# Side-chain replacements at a minibinder–peroxiredoxin interface

Target, a thioredoxin-dependent peroxiredoxin from Acetobacteraceae: MIDIGDKAPSFRLQASHGREVDSGKLSGRPYLLYFYPRADTPGCTTQACGIQESLPKFDELDLTVIGVSPDPVAKIDKFAEKFGLQFPLASDPDHALADQYGTWVEKTMYGKMSFGMERSSFLVDGQGIVRGVWRKVKPDAHAALVAEAAAAL

Starting minibinder, 86 residues: MSELEKLFKEVENEEDLEKIMDKMDKILDIVKKDKKNDKKLMEQLIDLMIKKADYIEDVENLKKYKGKRKIFKEIDEILEEYIKKQ

Modelled complex:
């Protein structure tokens, strides 16, 4: 399970606006990698819009933000367009990256087991070291928590 | 197709949380009147709750939906009782 002080796993994912996010190209700059369960739900929208509103602050902190969900890129593109989200939203459809972060978790409801992406957030410094970990993070508190932690890097 | 089955399909395909809540309230009213504990309907409702788990979580976590949490709590109680009988 990824924790503070660990080297962040590498990744290369398709993202919104025809982009590809590659951890190798993020070297030297801090980034936030946050996982959310599903594009265009109220919680995920609240979280993404909070990030969008905070982008000027994150730019001052030299912080790149990348959101990750299991949705197909086409659904993520519609989500980004609908809410004017300008930061990259990456697709992890086989949950391979989520598995490395321990964010593809078992959920049991009514005696039936399923798996899903848990709302989690990871702050990674310019050396590729995890400096912040928030699991089960509340969507409306997320951007402020990140800004505070990133300012302390 | 029964009124309840139509509602299940409508909710399954719905992405607007307020519309989901309105339809789930109607589902709750119908299920409360069902004295036969219809296994097919209870299993369909379980599947629907699982499919909508992210929306249910949002109702629990977002302050603006605080007054609407009762709908899902009551459905949850009905389903937990049904499962105990199985």
């Amino acid at each position: 399970m990824i924790d503070i002080g660990d080297k962040a796993p590498s990744f290369r994912l398709q993202a919104s606006h025809g982009r590809e996010v590659d951890s190798g190209k993020l070297s030297g700059r801090p980034y936030l990698l946050y996982f959310y369960p599903r594009a265009d739900t109220p919680g995920c929208t609240t979280q993404a819009c909070g990030i969008q509103e905070s982008l000027p602050k994150f730019d001052e902190l030299d912080l790149t933000v990348i959101g990750v969900s299991p949705d197909p890129v086409a659904k993520i593109d519609k989500f980004a367009e609908k809410f004017g989200l300008q930061f990259p939203l990456a697709s992890d459809p086989d949950h391979a990256l989520a598995d490395q972060y321990g964010t593809w978790v078992e959920k049991t409801m009514y005696g039936k087991m399923s798996f899903g992406m848990e709302r989690s957030s990871f702050l990674v410094d310019g050396q590729g070291i995890v400096r912040g970990v928030w699991r089960k993070v509340k969507p409306d508190a997320h951007a402020a928590l990140v800004a505070e932690a990133a300012a302390a890097l | 197709m029964s009124e309840l089955e139509k509602l299940f399909k409508e909710v399954e395909n719905e992405e607007d949380l307020e519309k989901i809540m309105d339809k789930m309230d109607k589902i709750l009213d119908i299920v409360k009147k069902d004295k036969k504990n219809d296994k097919k309907l209870m299993e369909q409702l379980i599947d629907l709750m699982i499919k909508k788990a992210d929306y249910i979580e949002d109702v629990e976590n977002l302050k603006k939906y605080k007054g609407k949490r009762k709908i899902f709590k009551e459905i949850d109680e009905i389903l937990e009782e049904y499962i105990k009988k199985q």

The binder's helix 3 spans two parts of the target. Its later turns and the following loop meet the region around target P42, with salt bridges to target R38 and R119. Its earlier turns cover target M109, Y110 and K112, and helix 4 helps surround that tyrosine.

All structures and effects on binding described here come from computation, not experiment. Each step is compared with the template, the best design up to that point. Residues belong to the binder unless marked as the target's.

## Helices 2 and 4

Step 1, D76->W/I83->V, weakens predicted binding. Both helix 4 positions still touch target Y110, but the tyrosine loses its hydrogen bond with D76 and its contact with E80. These losses may explain the result, although the replacements are not separated here.

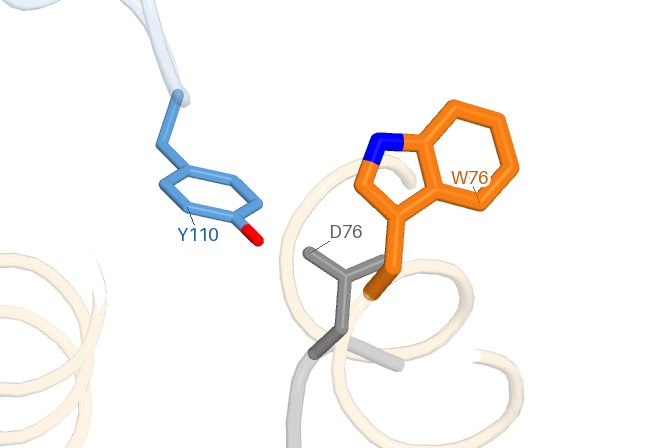
D76->W beside target Y110, with the old side chain in gray, the new one in orange and target residues in blue. Only one of the repeated predictions is pictured each time, with dashes for its possible hydrogen bonds; the text follows the consensus of the predictions, so the two can differ.

Step 2, D25->E, strengthens predicted binding and becomes the template. Neither acid at this helix 2 position makes a lasting contact with the target, so the contacts do not explain the gain.

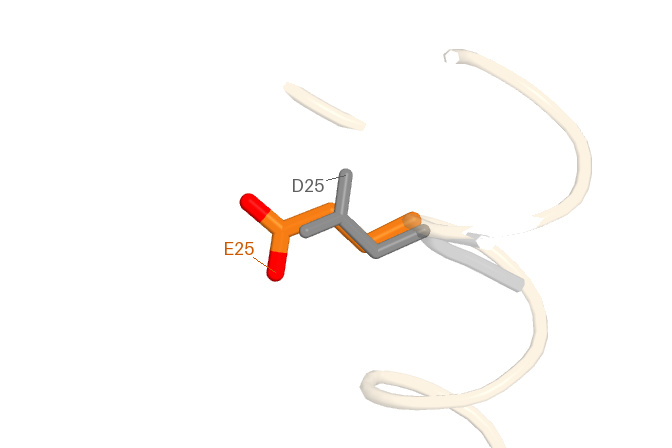
D25->E, with no target residue near enough to draw.

## Helix 3 and the following loop

With D58->Q in step 3, predicted binding is much weaker. In helix 3, D58 rests against target P42, hydrogen-bonds to the backbone of target G43 and pairs with target R119. The variant cannot be placed reliably on the target, suggesting that a longer, neutral amide is a poor substitute for the short carboxylate.

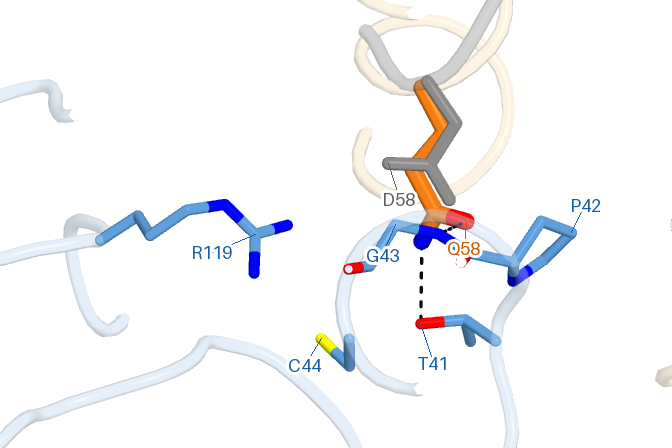
D58->Q with target T41, P42, G43, C44 and R119.

Step 4, L62->F/Y65->N, gives weaker predicted binding. In the loop, L62 lies against target P42, T46 and P139. Phenylalanine keeps the last two but exchanges target P42 for target G43 and D140, while N65 gives up a marginal contact with the same proline. Poorer coverage of that nonpolar ring is a plausible cause.

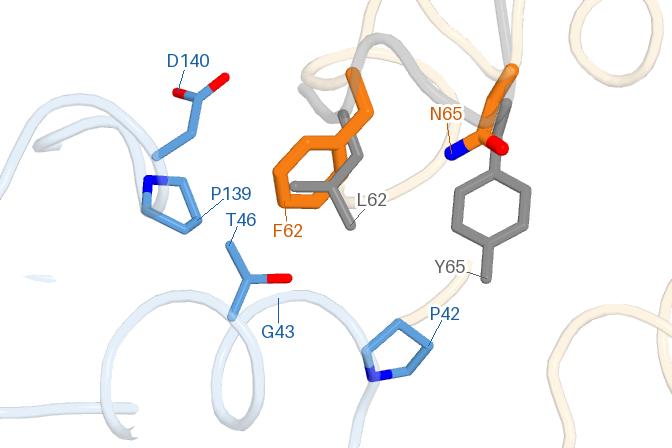
L62->F/Y65->N with target P42, G43, T46, P139 and D140.

In step 5, K51->L/D58->Y/D76->I makes predicted binding much weaker, and no dependable binding mode emerges. K51 has no stable target partner to lose, whereas both aspartates make hydrogen bonds across the interface. Step 3 makes the loss of D58 a likely contributor.

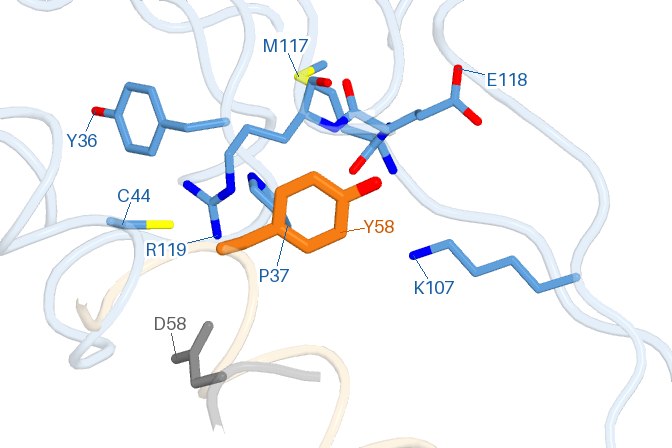
D58->Y laid onto the earlier design's pose, near target Y36, P37, C44, K107 and R119.

Step 6 introduces D47->F/N61->E/L62->K, and predicted binding is weaker. Late in helix 3, E61 gains a salt bridge to target K138, but F47 loses the one to target K112 and K62 leaves the patch that leucine covers. D58 also parts from target R119, and E15 approaches the like-charged target D40. One new ion pair apparently cannot offset all this.

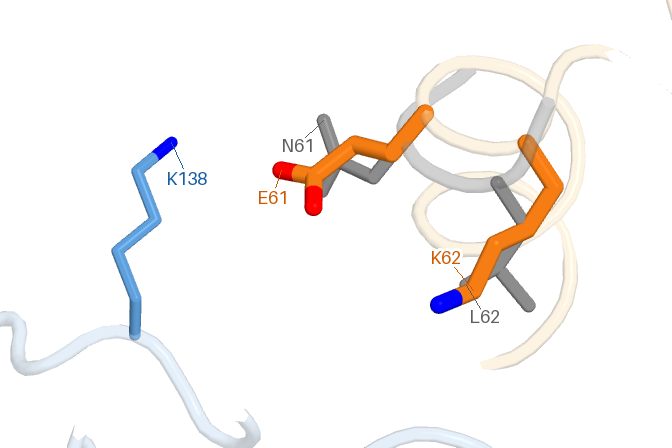
N61->E/L62->K near target K138, with the old binder laid onto the new pose.

## Around target Y110 and outside the contact face

After L41->E/I46->M in step 7, predicted binding is stronger, and both helix 3 replacements enter the template. Position 41 stays out of contact. I46 touches target Y110 and K112, whereas M46 touches only the tyrosine, which I50 now also reaches. Flexible methionine may improve the fit around the ring, though a contribution from E41 cannot be excluded.

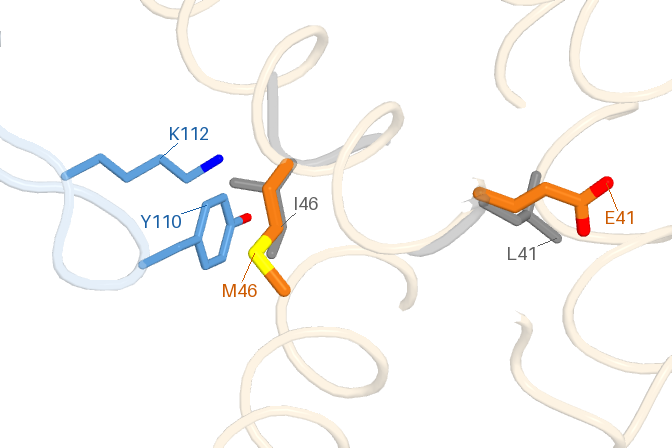
L41->E/I46->M with target Y110 and K112.

Step 8, D29->N/K36->N, leaves predicted binding about the same and is not retained. These positions, in helix 2 and a loop, do not engage the target before or after. A new contact between Y65 and target P42 brings no evident benefit.

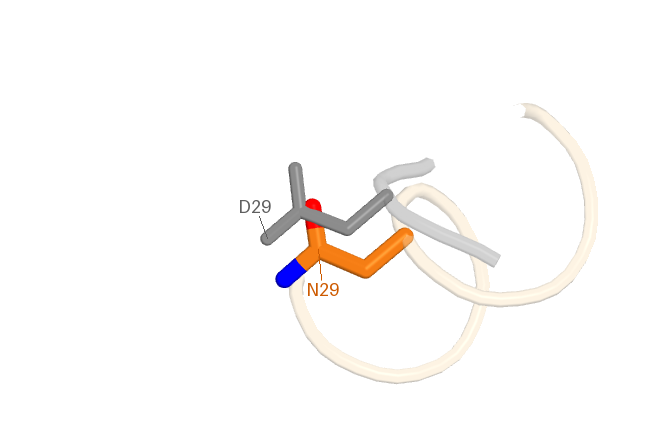
D29->N, with no target residue within drawing range.

With L79->I/E80->W in step 9, predicted binding is essentially unchanged, and the template stands. Both helix 4 positions keep their contact with target Y110, suggesting some freedom in side-chain shape on this side of the ring.

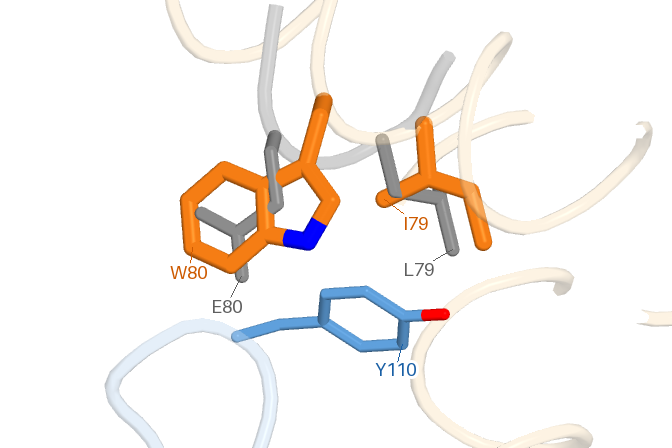
L79->I/E80->W beside target Y110.

## The target P42 region and its flanks

Step 10, A53->S/D58->Y/L79->F, yields much weaker predicted binding, with no reliable placement of the binder. In the template, A53 grazes target M109 and L79 touches target Y110. Neither replacement is tested alone, but the shared outcome with steps 3 and 5 points to the removal of D58.

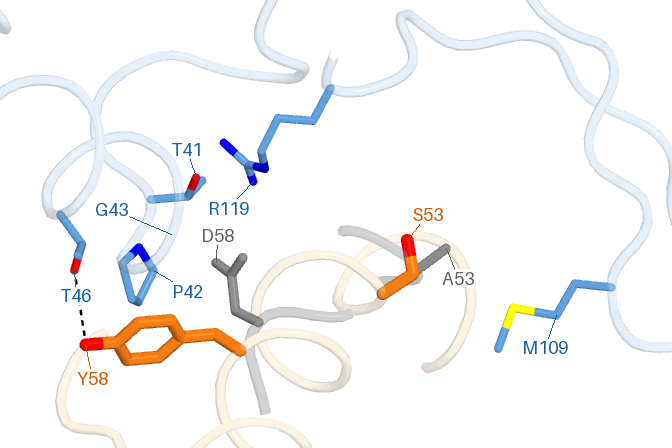
A53->S/D58->Y with target T41, P42, G43, T46, M109 and R119.

In step 11, E15->N/D54->S/Y55->V weakens predicted binding. Helix 3 loses the salt bridges from D54 to target R38 and K107, along with the contact of Y55 with target T41 and P42. S54 and the loop residue N15 make only glancing contacts, and V55 makes none that persist. The smaller helix side chains probably leave this surface underfilled.

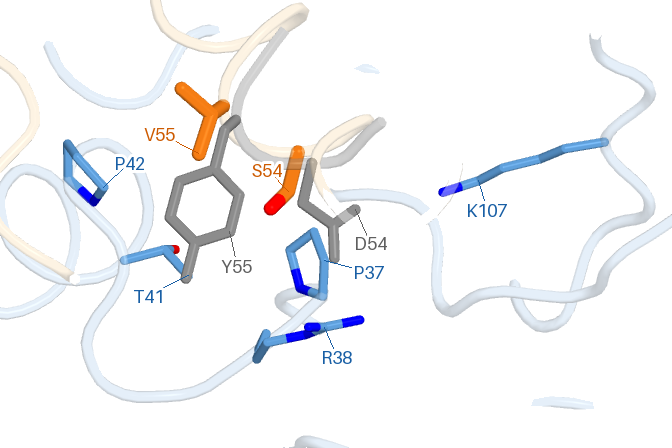
D54->S/Y55->V with target P37, R38, T41, P42 and K107.

Step 12, K51->S/N61->D/K63->P, gives stronger predicted binding, and all three replacements are carried forward. At position 61, a hydrogen bond to target K138 becomes a salt bridge. S51 removes a positive charge near target R38, and P63, which brushes target D140, may stiffen the loop. Any of these could contribute.

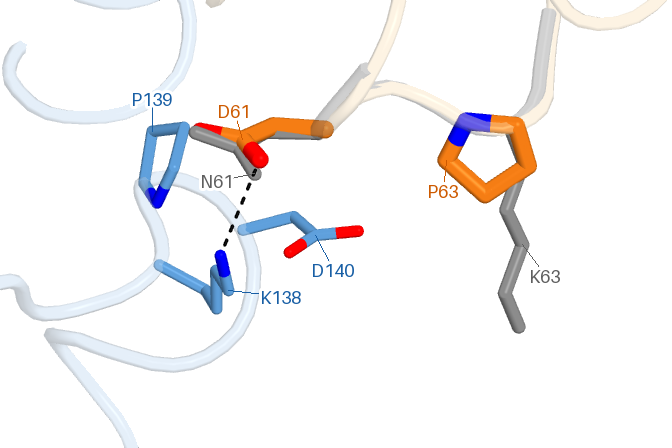
N61->D/K63->P with target K138, P139 and D140.

With S51->A/L62->T in step 13, predicted binding is much weaker. Position 51 remains at the fringe of target R38, but threonine reduces leucine's contacts with target P42 and T46 to a light touch on the proline. As in steps 4 and 6, the loop appears to benefit from leucine's nonpolar shape.

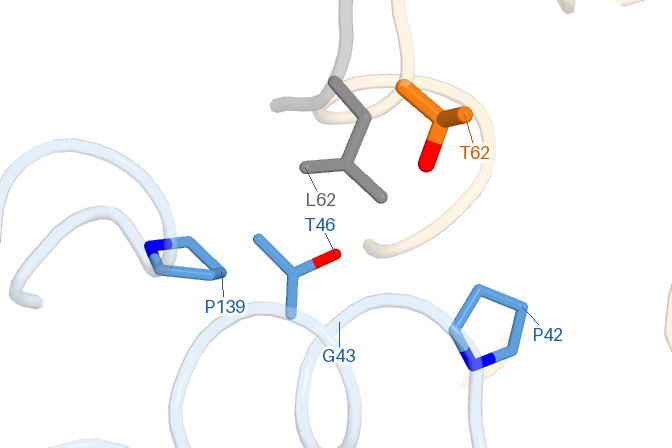
L62->T with target P42, G43, T46 and P139.

Step 14, D54->I/E80->K, strengthens predicted binding and supplies the new template. Position 54 trades a salt bridge with target K107 for close contact with target P37, R38 and T41, while position 80 loosens its hold on target Y110. A branched hydrocarbon may suit the surface near target P37 better than a charge does, although the effect of K80 is not separated.

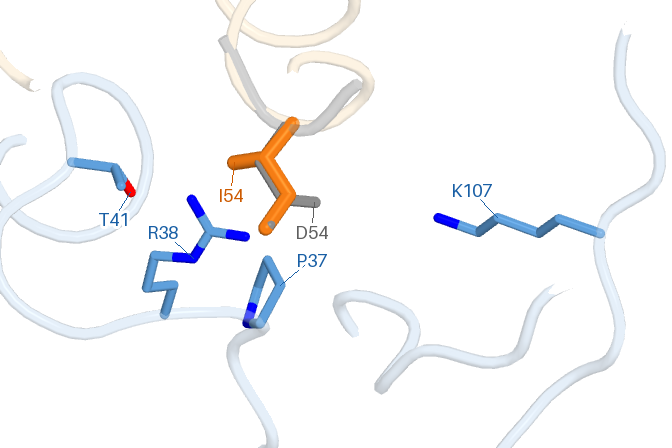
D54->I with target P37, R38, T41 and K107.

In step 15, D47->W/I54->F results in weaker predicted binding. W47 touches target K112 but cannot preserve the salt bridge, and F54 retains only target P37 among isoleucine's partners. The lost charge pair, a poorly fitting ring or both may be responsible.

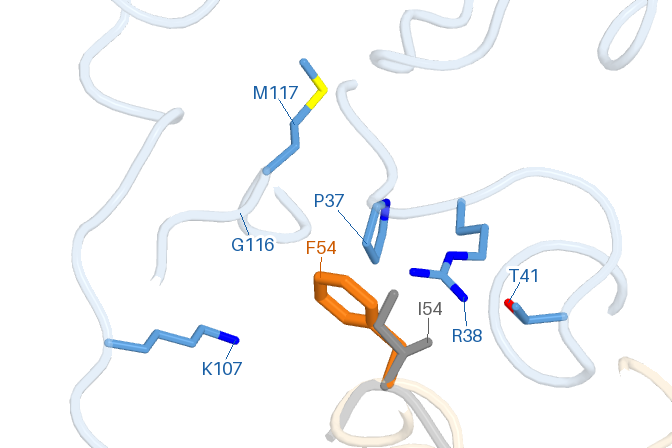
I54->F with target P37, R38, T41, K107, G116 and M117.

## The target Y110 and K138 patches

Step 16, M46->L/P63->V, makes predicted binding much weaker. L46 touches target Y110 and K112, as the original isoleucine does, and V63 loses proline's faint contact with target D140. The binder shifts, separating I50 from target Y110 and I54 from target P37 and R38. D16 gains a salt bridge to target K82 but nears the like-charged target D40. Either altered helix packing or a looser loop could drive the shift.

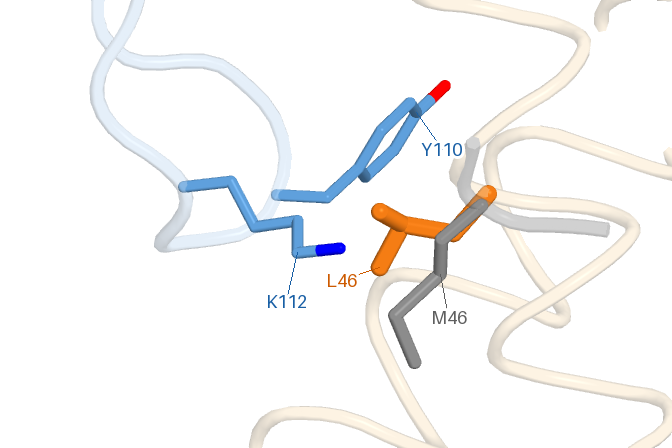
M46->L near target Y110 and K112, with the old binder laid onto the new pose.

After I54->V/D61->Y in step 17, predicted binding is about level, and the template is kept. The shorter V54 no longer reaches target R38, and L62 loses target T46. Y61 gives up the salt bridge to target K138 but stays against it and hydrogen-bonds to target D140. Gains and losses may cancel.

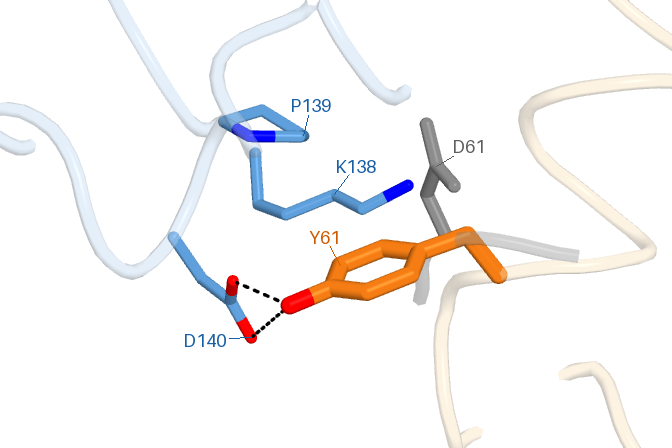
D61->Y with target K138, P139 and D140.

Step 18, I83->L, has no appreciable effect on predicted binding and is not adopted. Either isomer rests against target Y110, so the branching of this helix 4 side chain seems to matter little.

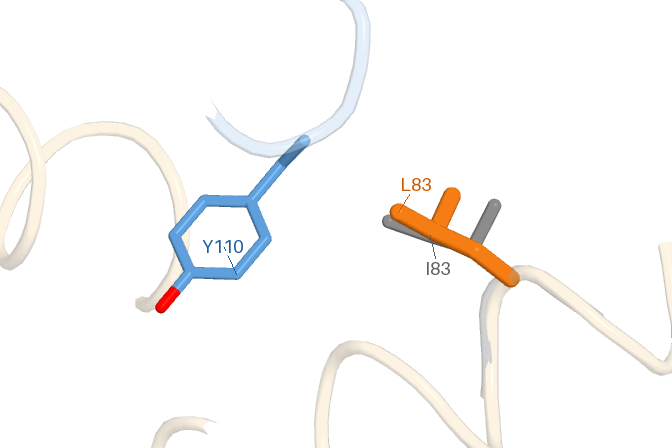
I83->L beside target Y110.

With D76->W in step 19, predicted binding is much weaker. Tryptophan still touches target Y110 but loses aspartate's hydrogen bond to it. This isolates a replacement from step 1 and suggests that a bulky ring cannot stand in for a small acceptor facing the tyrosine hydroxyl.

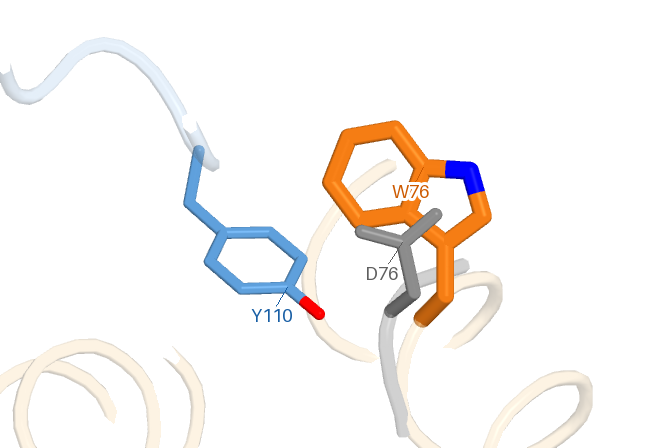
D76->W beside target Y110.

## The whole interface

The best design is the template from step 14: MSELEKLFKEVENEEDLEKIMDKMEKILDIVKKDKKNDKKEMEQLMDLMISKAIYIEDVEDLPKYKGKRKIFKEIDEILKEYIKKQ

It carries D25->E/L41->E/I46->M/K51->S/D54->I/N61->D/K63->P/E80->K. Its predicted binding is much stronger than that of the starting design, and its interface is modelled with confidence.

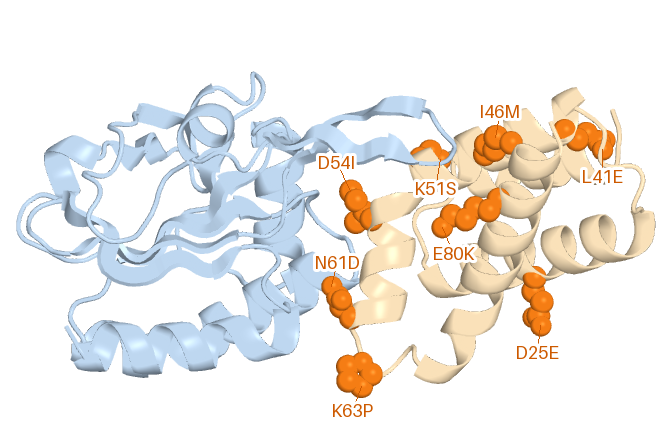
The final complex, with the target in pale blue, the binder in pale orange and side chains that differ from the start as orange spheres.

Around target P42, the predictions favor an acidic anchor surrounded by well-fitted, largely nonpolar side chains. D58 engages target G43 and R119, Y55 and L62 cover the proline, and isoleucine, or perhaps valine, at position 54 lies against target P37 and T41.

Around target Y110, they favor the D76 hydrogen bond within a nonpolar shell of M46, M49, I50, L79 and I83, with some latitude at positions 79, 80 and 83. Acids at positions 47 and 61 complement target K112 and K138, although that evidence comes from combined replacements, and Y61 is tolerated alongside V54.

The predictions argue most clearly against replacing D58 or putting tryptophan at position 76. Combined replacements also disfavor phenylalanine, lysine or threonine at 62, aromatics at 47, serine or phenylalanine at 54, valine at 55, and L46 together with V63. On this surface, matching shape and polar partners appears to count for more than adding bulk.